# Substitutions in a nanobody against an oomycete Par3/HAL protein

The target is a Par3/HAL N-terminal domain-containing protein from Oomycota.

Target sequence: MDKAKAGPREDNMKIMVHVLDKTIVVSCGTGSQRMQWLGHVGIARYDEEHLQGWLQLGKPAKITSSAGVPFQANDVICEVLQDKDHVYVEPTRQP

Starting nanobody, numbered sequentially along the chain: EVQLVESGGGVVQPGGSLRLSCAASGFTYDDSFMYWYRQAAGIERELIATIHFGNEAAYVDSVKGRFTISRDNSENTMYLQMNSLRAEDTGLYYCARDDDDSFGLEYWGQGTLVTVSS

Computed backbone of the complex, before any changes:
């Protein structure tokens, strides 16, 4: 009988980051980063070749859940999201 | 409380080099994006380079290959190395940094003047 289980390992958290017409999968490790960081990563990676999406889109202006509820810039990812959750990033600039 | 101070501007001949510095203080987090903008007379400020905490940098085409942005997080300082300067690089150079708590807001320095003249 196996009595011992490894506790949940929260070191491979991934978030589905929606930026305009693209969904970027961002590996967050334990999720100790801020939502502002997540928004910036999504925007940068919107440019798949050069990772410079901020040149076109600027920076995150707003990040919301699937239900449309806004997050705060300094929210900690693992405290407000679970593995494979979806967030929606509104950039400051339009293409 | 929060503060960004640019330095290193001056007068330089075409083809010359300058190194700008931006000293940051009063910020809580070290994972923010930082930016260099420039403004020529009669023109809106333009973003020319950005760098995030991991030294990933990006540039507009007009400075790519000539300018190098870098940061030293232990000194809370960002740099812009400008080589092969041209007359059209003349302008007021500003550093900027994201606000710690709010999306979309930035703090700006006072600017440092770069004049490229023959």
């Amino acid at each position: 009988m196996d009595k011992a289980k490894a506790g949940p390992r929260e070191d491979n958290m991934k978030i589905m980051v929606h930026v305009l017409d693209k969904t970027i999968v961002v590996s967050c490790g334990t999720g100790s980063q801020r939502m502002q960081w997540l928004g910036h990563v999504g925007i940068a990676r919107y440019d798949e070749e050069h990772l410079q999406g901020w040149l076109q889109l600027g920076k995150p202006a707003k990040i919301t859940s699937s239900a449309g509820v806004p997050f705060q810039a300094n929210d900690v990812i693992c405290e407000v999201l679970q593995d494979k959750d979806h967030v929606y990033v509104e950039p400051t600039r339009q293409p | 409380e929060v503060q960004l101070v640019e330095s290193g501007g001056g007068v330089v001949q075409p083809g010359g080099s300058l190194r700008l510095s931006c000293a940051a203080s009063g910020f809580t987090y070290d994972d923010s994006f930082m930016y260099w903008y420039r403004q020529a007379a009669g023109i809106e400020r333009e973003l020319i380079a950005t760098i995030h905490f991991g030294n990933e940098a990006a540039y507009v085409d007009s400075v790519k290959g000539r300018f190098t942005i870098s940061r030293d997080n232990s000194e809370n300082t960002m740099y812009l190395q400008m080589n092969s300067l041209r007359a059209e690089d003349t302008g007021l150079y500003y550093c900027a940094r994201d606000d710690d708590d709010s999306f979309g807001l930035e703090y700006w320095g006072q600017g440092t003047l770069v004049t490229v003249s023959s």

None of these binders was made or assayed; all structures and binding effects are computed predictions.

## Candidate 1

Q: What does D31S/D98R/E106D do? Binder Asp31 forms a salt bridge with target Arg34, while Asp98 and Glu106 both pair with target Lys59.

A: It is predicted to weaken binding greatly, with no reliable bound structure. Arginine may be repelled by target Lys59, though its effect is not isolated.

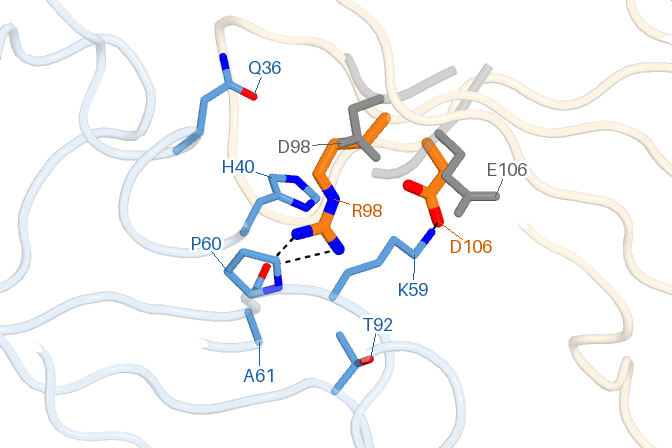
D98R/E106D near target His40 and Lys59, with old side chains gray, new ones orange and target residues blue. Here and below, any dashes link polar atoms that lie close in one sampled model; the text counts only contacts that most of the models share.

## Candidate 2

Q: How does F33W/D98R/S102T fare? Binder Phe33 rests against target His40, Asp98 hydrogen-bonds to that histidine, and Ser102 grazes target Gln36 and Ala73.

A: Binding is predicted to weaken sharply, and the nanobody's placement becomes uncertain. The repeated charge reversal at 98 is the natural suspect.

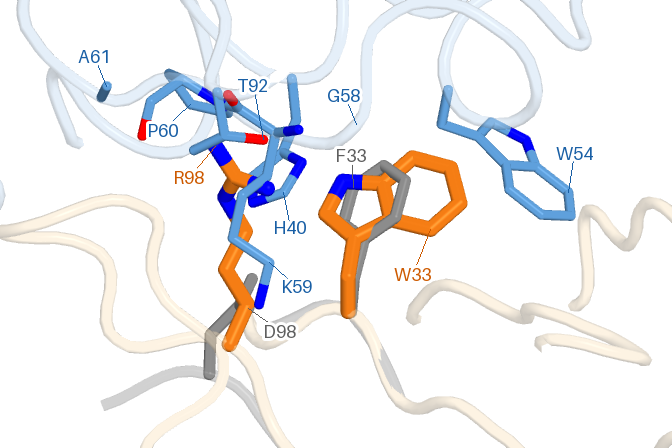
D98R/F33W, overlaid on the earlier pose, near target His40, Trp54 and Lys59.

## Candidate 3

Q: What about D98W/S102V? Binder Asp98 contacts target Gln36, His40 and Lys59, whereas Ser102 makes only glancing contact.

A: The pair is predicted to weaken binding severely, leaving no dependable complex. Tryptophan is neutral, so losing the acid or adding bulk at 98 may be harmful even without repulsion.

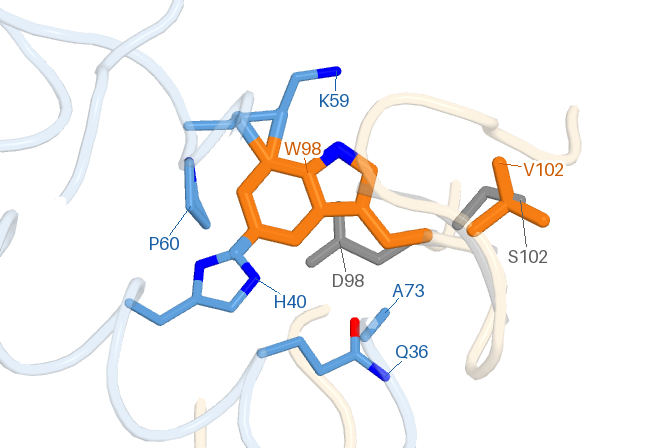
D98W/S102V beside target Gln36, His40, Lys59 and Ala73.

## Candidate 4

Q: What follows from F53P/D101Y/F103W? Binder Phe53 has no consistent partner, Asp101 hydrogen-bonds to target Asn74, and Phe103 in CDR3 sits among target Met35, Gln36, Pro60 through Ile63, Gln72 and Ala73.

A: This set is predicted to strengthen binding and becomes the current lead. Pro53 meets target Trp37, and Tyr101 lies against target Asn74. Trp103 keeps the same neighbours and adds a hydrogen bond to the backbone of target Phe71, which phenylalanine's ring cannot donate. Together these gains presumably outweigh the loss of a backbone bond between binder Gly104 and target Pro60.

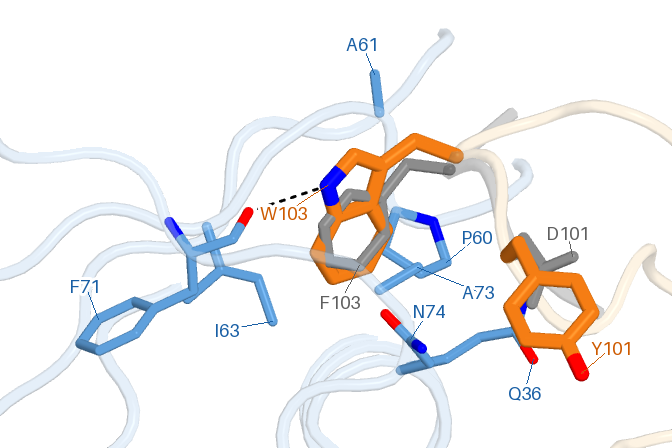
F103W/D101Y among target Pro60, Ile63, Phe71 and Asn74.

## Candidate 5

Q: What does Y59N/D99L/W103Y change? Binder Tyr59 lacks a stable contact, Asp99 has a backbone hydrogen bond with target Gln36, and Trp103 bonds to target Phe71.

A: It is predicted to weaken binding markedly, and no convincing arrangement emerges. Tyrosine may reproduce neither tryptophan's shape nor its hydrogen-bond geometry, but the other substitutions could contribute.

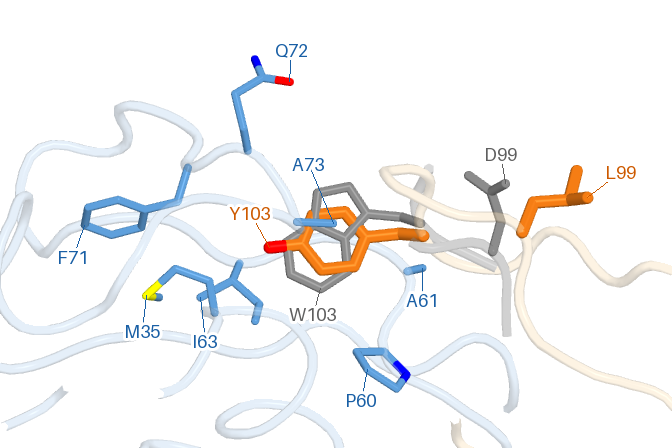
W103Y/D99L near target Met35, Ile63 and Phe71.

## Candidate 6

Q: How does A58G/L105S/E106D compare? Binder Ala58 leans on target Trp54, Leu105 has no regular partner, and Glu106 lies along target Lys59 in a salt bridge.

A: The trio is predicted to strengthen binding and is carried forward. Asp106 keeps the salt bridge, while Gly58 and Ser105 only brush target Trp54 and Lys59, respectively. Binder Tyr29, Phe33 and Asp98 gain packing against target Asn74, Trp37 and Gln36, although Asp31 loses its salt bridge. The benefit may come from the loops resettling.

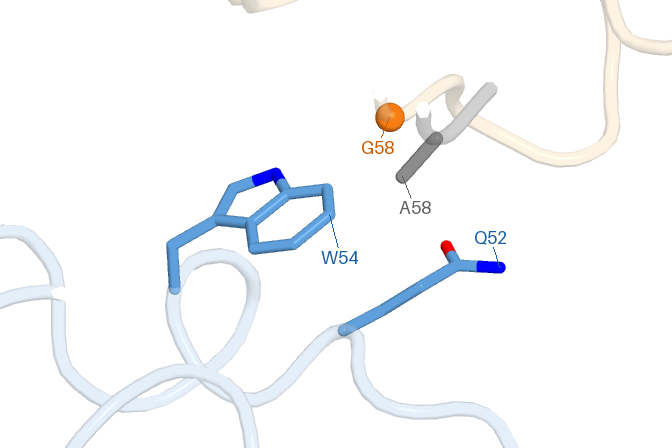
A58G beside target Gln52 and Trp54.

## Candidate 7

Q: What happens with S32D/G54D? Binder Ser32 in CDR1 skims target Arg34, and Gly54 makes no lasting contact.

A: Binding is predicted to weaken greatly. Binder Asp32 and Asp100 both gain salt bridges to target Arg34, but Tyr29 loses its packing against target Arg34 and Asn74. The new ion pairs may not repay that loss.

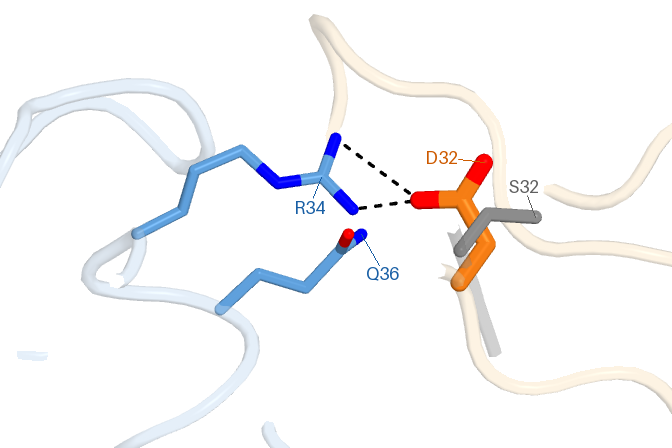
S32D next to target Arg34 and Gln36.

## Candidate 8

Q: What comes of F33A/W103F/G104P? Binder Phe33 touches target Trp37 and His40, and Trp103 bonds to target Phe71. In the current lead, Gly104 again shares a backbone hydrogen bond with target Pro60.

A: The set is predicted to weaken binding drastically, without a trustworthy pose. Proline lacks a backbone NH and phenylalanine a ring NH, so both hydrogen bonds may be forfeited.

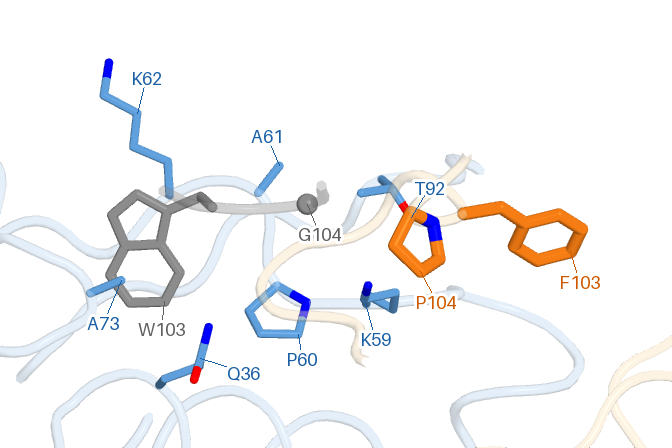
W103F/G104P, superimposed on the earlier pose, near target Pro60 and Phe71.

## Candidate 9

Q: And F33A/A57T? Binder Phe33 lies against target Trp37 and His40, while Ala57 has no consistent contact.

A: This pair is predicted to strengthen binding and becomes the current lead. Ala33 still touches target His40, and Thr57 finds no partner. Binder His52 gains contact with target Trp54; at target Arg34, Ser32 adds a hydrogen bond and Asp31 trades a backbone bond for a salt bridge. The smaller residue at 33 may let its neighbours settle closer, suggesting that candidate 8 suffers from its CDR3 substitutions.

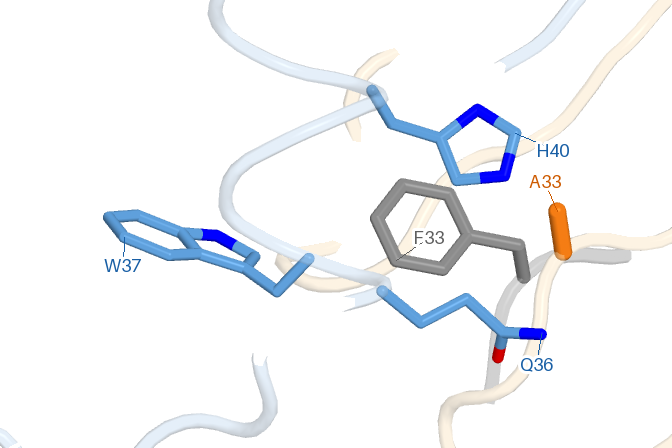
F33A facing target Gln36, Trp37 and His40.

## Candidate 10

Q: What does S32D/N55G bring? Binder Ser32 now hydrogen-bonds to target Arg34, and Asn55 has no stable partner.

A: It is predicted to weaken binding substantially. Asp32 pairs with target Arg34 and bonds to target Gln36, and binder His52 bonds to target His40. Binder Tyr59 loses a backbone bond with target Gln52, but these contacts hardly explain so large a drop.

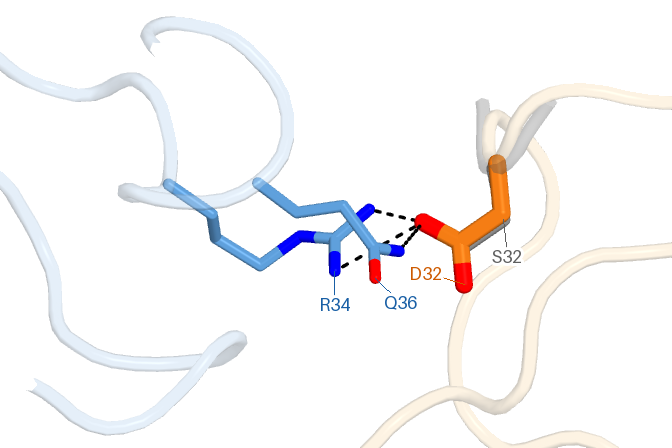
S32D alongside target Arg34 and Gln36.

## Candidate 11

Q: How does H52M/W103K perform? Binder His52 in CDR2 touches target His40 and Trp54, and Trp103 occupies the site around target Ile63 and Phe71.

A: Binding is predicted to weaken severely, with no well-defined complex. A flexible, charged lysine probably suits that site poorly compared with a broad aromatic ring, and replacing His52 may add to the cost.

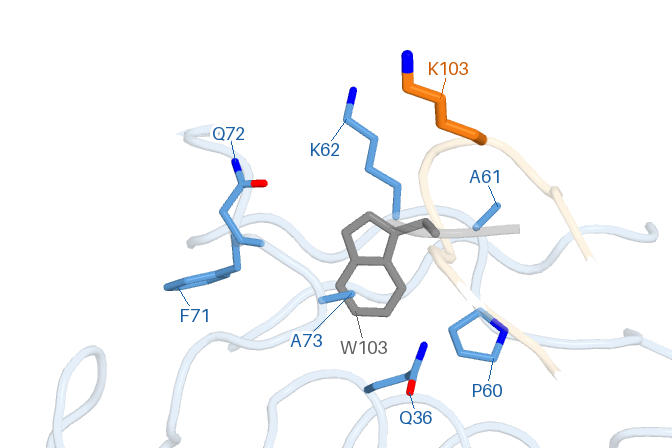
W103K, laid over the earlier pose, near target Pro60, Lys62 and Phe71.

## Candidate 12

Q: What is the effect of H52T/Y59V/D99S? Binder His52 contacts target His40 and Trp54, while Tyr59 and Asp99 make backbone hydrogen bonds with target Gln52 and Gln36.

A: It is predicted to weaken binding. Ser99 preserves its bond, but Thr52 only grazes target His40, and Val59 scarcely reaches target Gln52 and Trp54. Looser CDR2 contact is the likely cause.

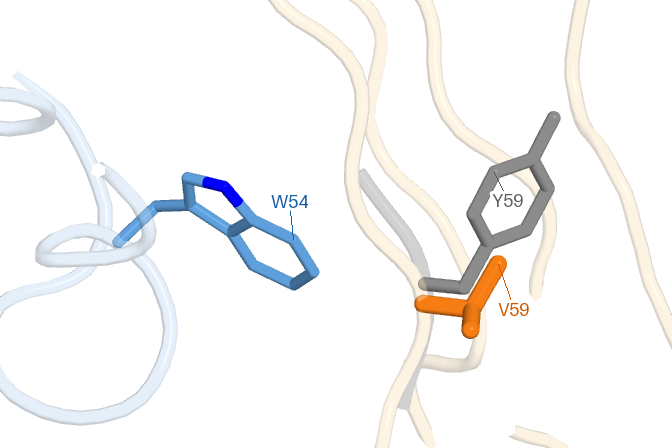
Y59V near target Trp54.

## Candidate 13

Q: What about H52K/Y101D? Binder His52 rests against target His40 and Trp54, and Tyr101 against target Asn74.

A: The pair is predicted to weaken binding sharply. Lys52 retains only target Trp54, and Asp101 hydrogen-bonds to target Asn74. Losing the packing surfaces of two rings may cost more than that bond returns.

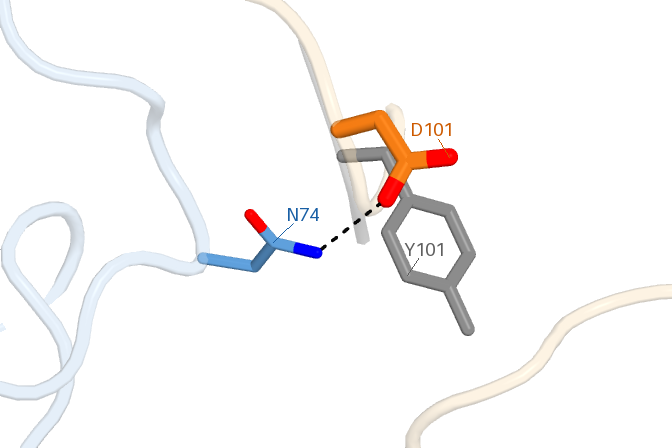
Y101D beside target Asn74.

## Candidate 14

Q: How does S32D/M34E/D100P turn out? Binder Ser32 bonds to target Arg34, Met34 has no regular contact, and Asp100 brushes target Arg34, Ala73 and Asn74.

A: It is predicted to leave binding about unchanged, so the current lead stays. Asp32 forms its salt bridge, and Pro100 gains a backbone bond with target Asn74, which binder Tyr29 no longer lies against. Gains and losses may cancel.

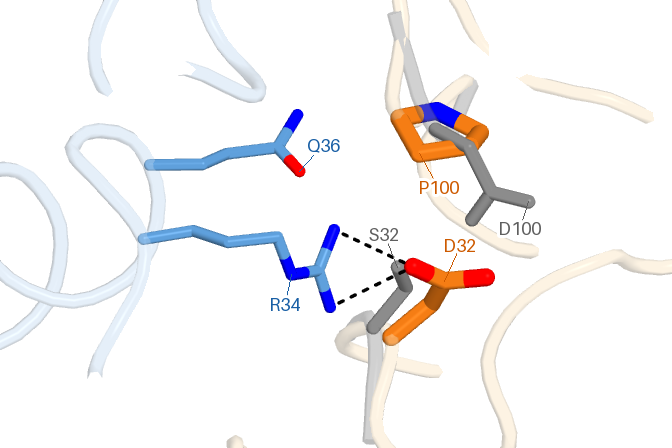
D100P/S32D near target Arg34 and Gln36.

## Candidate 15

Q: What results from Y29L/Y59H/D98S? Binder Tyr29 covers target Arg34 and Asn74, Tyr59 bonds to target Gln52, and Asp98 engages target His40 and Lys59.

A: Binding is predicted to weaken greatly, and the docking is uncertain. Serine is small but cannot form a salt bridge, which hints that the charge at 98 matters.

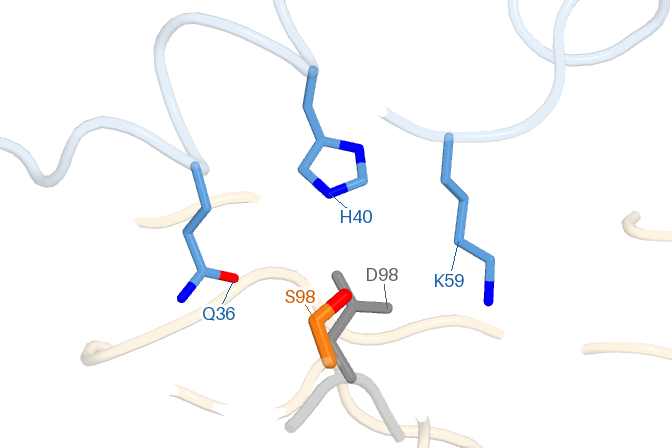
D98S among target Gln36, His40 and Lys59.

## Candidate 16

Q: What does P53M/D98Y/D106Y do? Binder Pro53 touches target Trp37 and His40, and both aspartates pair with target Lys59.

A: It is predicted to weaken binding drastically, yielding no credible pose. Depriving that lysine of both acidic partners is a plausible reason.

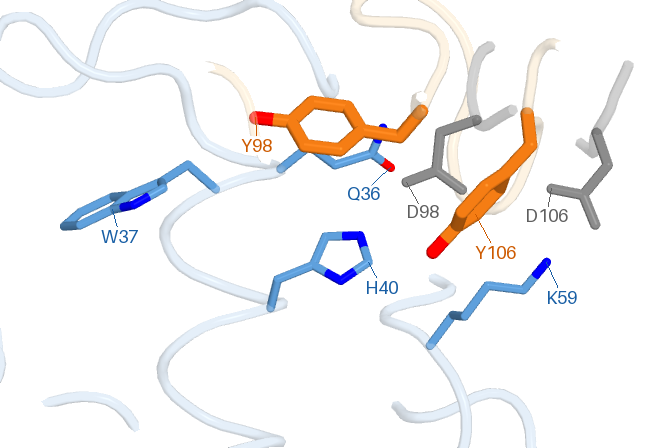
D98Y/D106Y near target Trp37, His40 and Lys59.

## Candidate 17

Q: How does S32D/H52T/S102V fare? Binder Ser32 bonds to target Arg34, His52 meets target His40 and Trp54, and Ser102 skims target Gln36 and Ala73.

A: The set is predicted to weaken binding markedly. Asp32 pairs with target Arg34, Val102 brushes target Gln36, and binder Tyr35 and Gly104 gain hydrogen bonds to target His40 and Pro60. Thr52 loses the histidine's contacts, which may outweigh those gains.

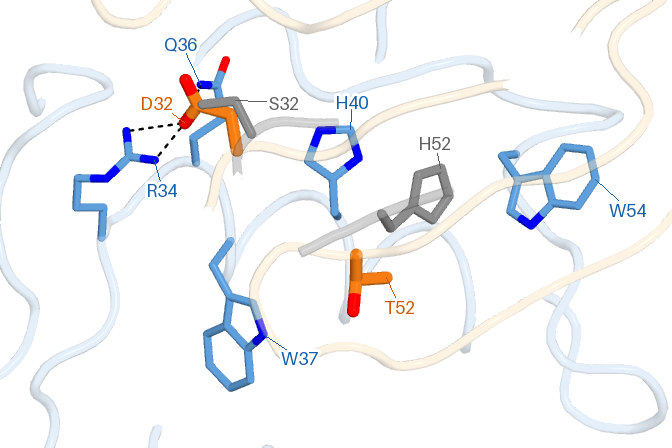
S32D/H52T near target Arg34, His40 and Trp54.

## What this target wants from a binder

The best design is candidate 9, which carries F33A/F53P/A57T/A58G/D101Y/F103W/L105S/E106D and is predicted to bind far more strongly than the starting nanobody.

Final sequence: EVQLVESGGGVVQPGGSLRLSCAASGFTYDDSAMYWYRQAAGIERELIATIHPGNETGYVDSVKGRFTISRDNSENTMYLQMNSLRAEDTGLYYCARDDDYSWGSDYWGQGTLVTVSS

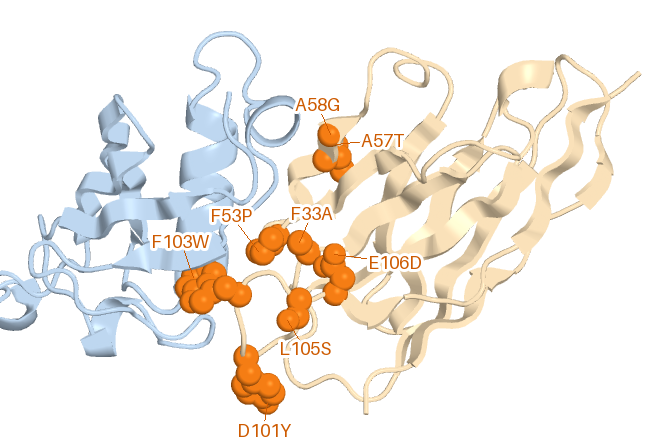
The final complex, with the target pale blue, the binder pale orange and side chains that differ from the start as orange spheres.

In CDR3, the predictions favor tryptophan at 103, packing broadly and bonding to the backbone of target Phe71. They also favor aspartates at 98 and 106 for target Lys59, and tyrosine at 101 against target Asn74.

Against the target's helical residues Trp37, His40 and Trp54, they favor a small Ala33 with the rings of His52 and Pro53, supported by binder Leu47 and Thr50. Around target Arg34, the preferred CDR1 combines aromatic Tyr29, acidic Asp31 and neutral Ser32.

The predictions disfavor replacing binder Asp98, His52 or Trp103, and probably proline at 104. Aspartate at 32 adds a salt bridge every time, yet no candidate carrying it improves on the current lead. Because substitutions always come in groups, each single-position preference remains an inference.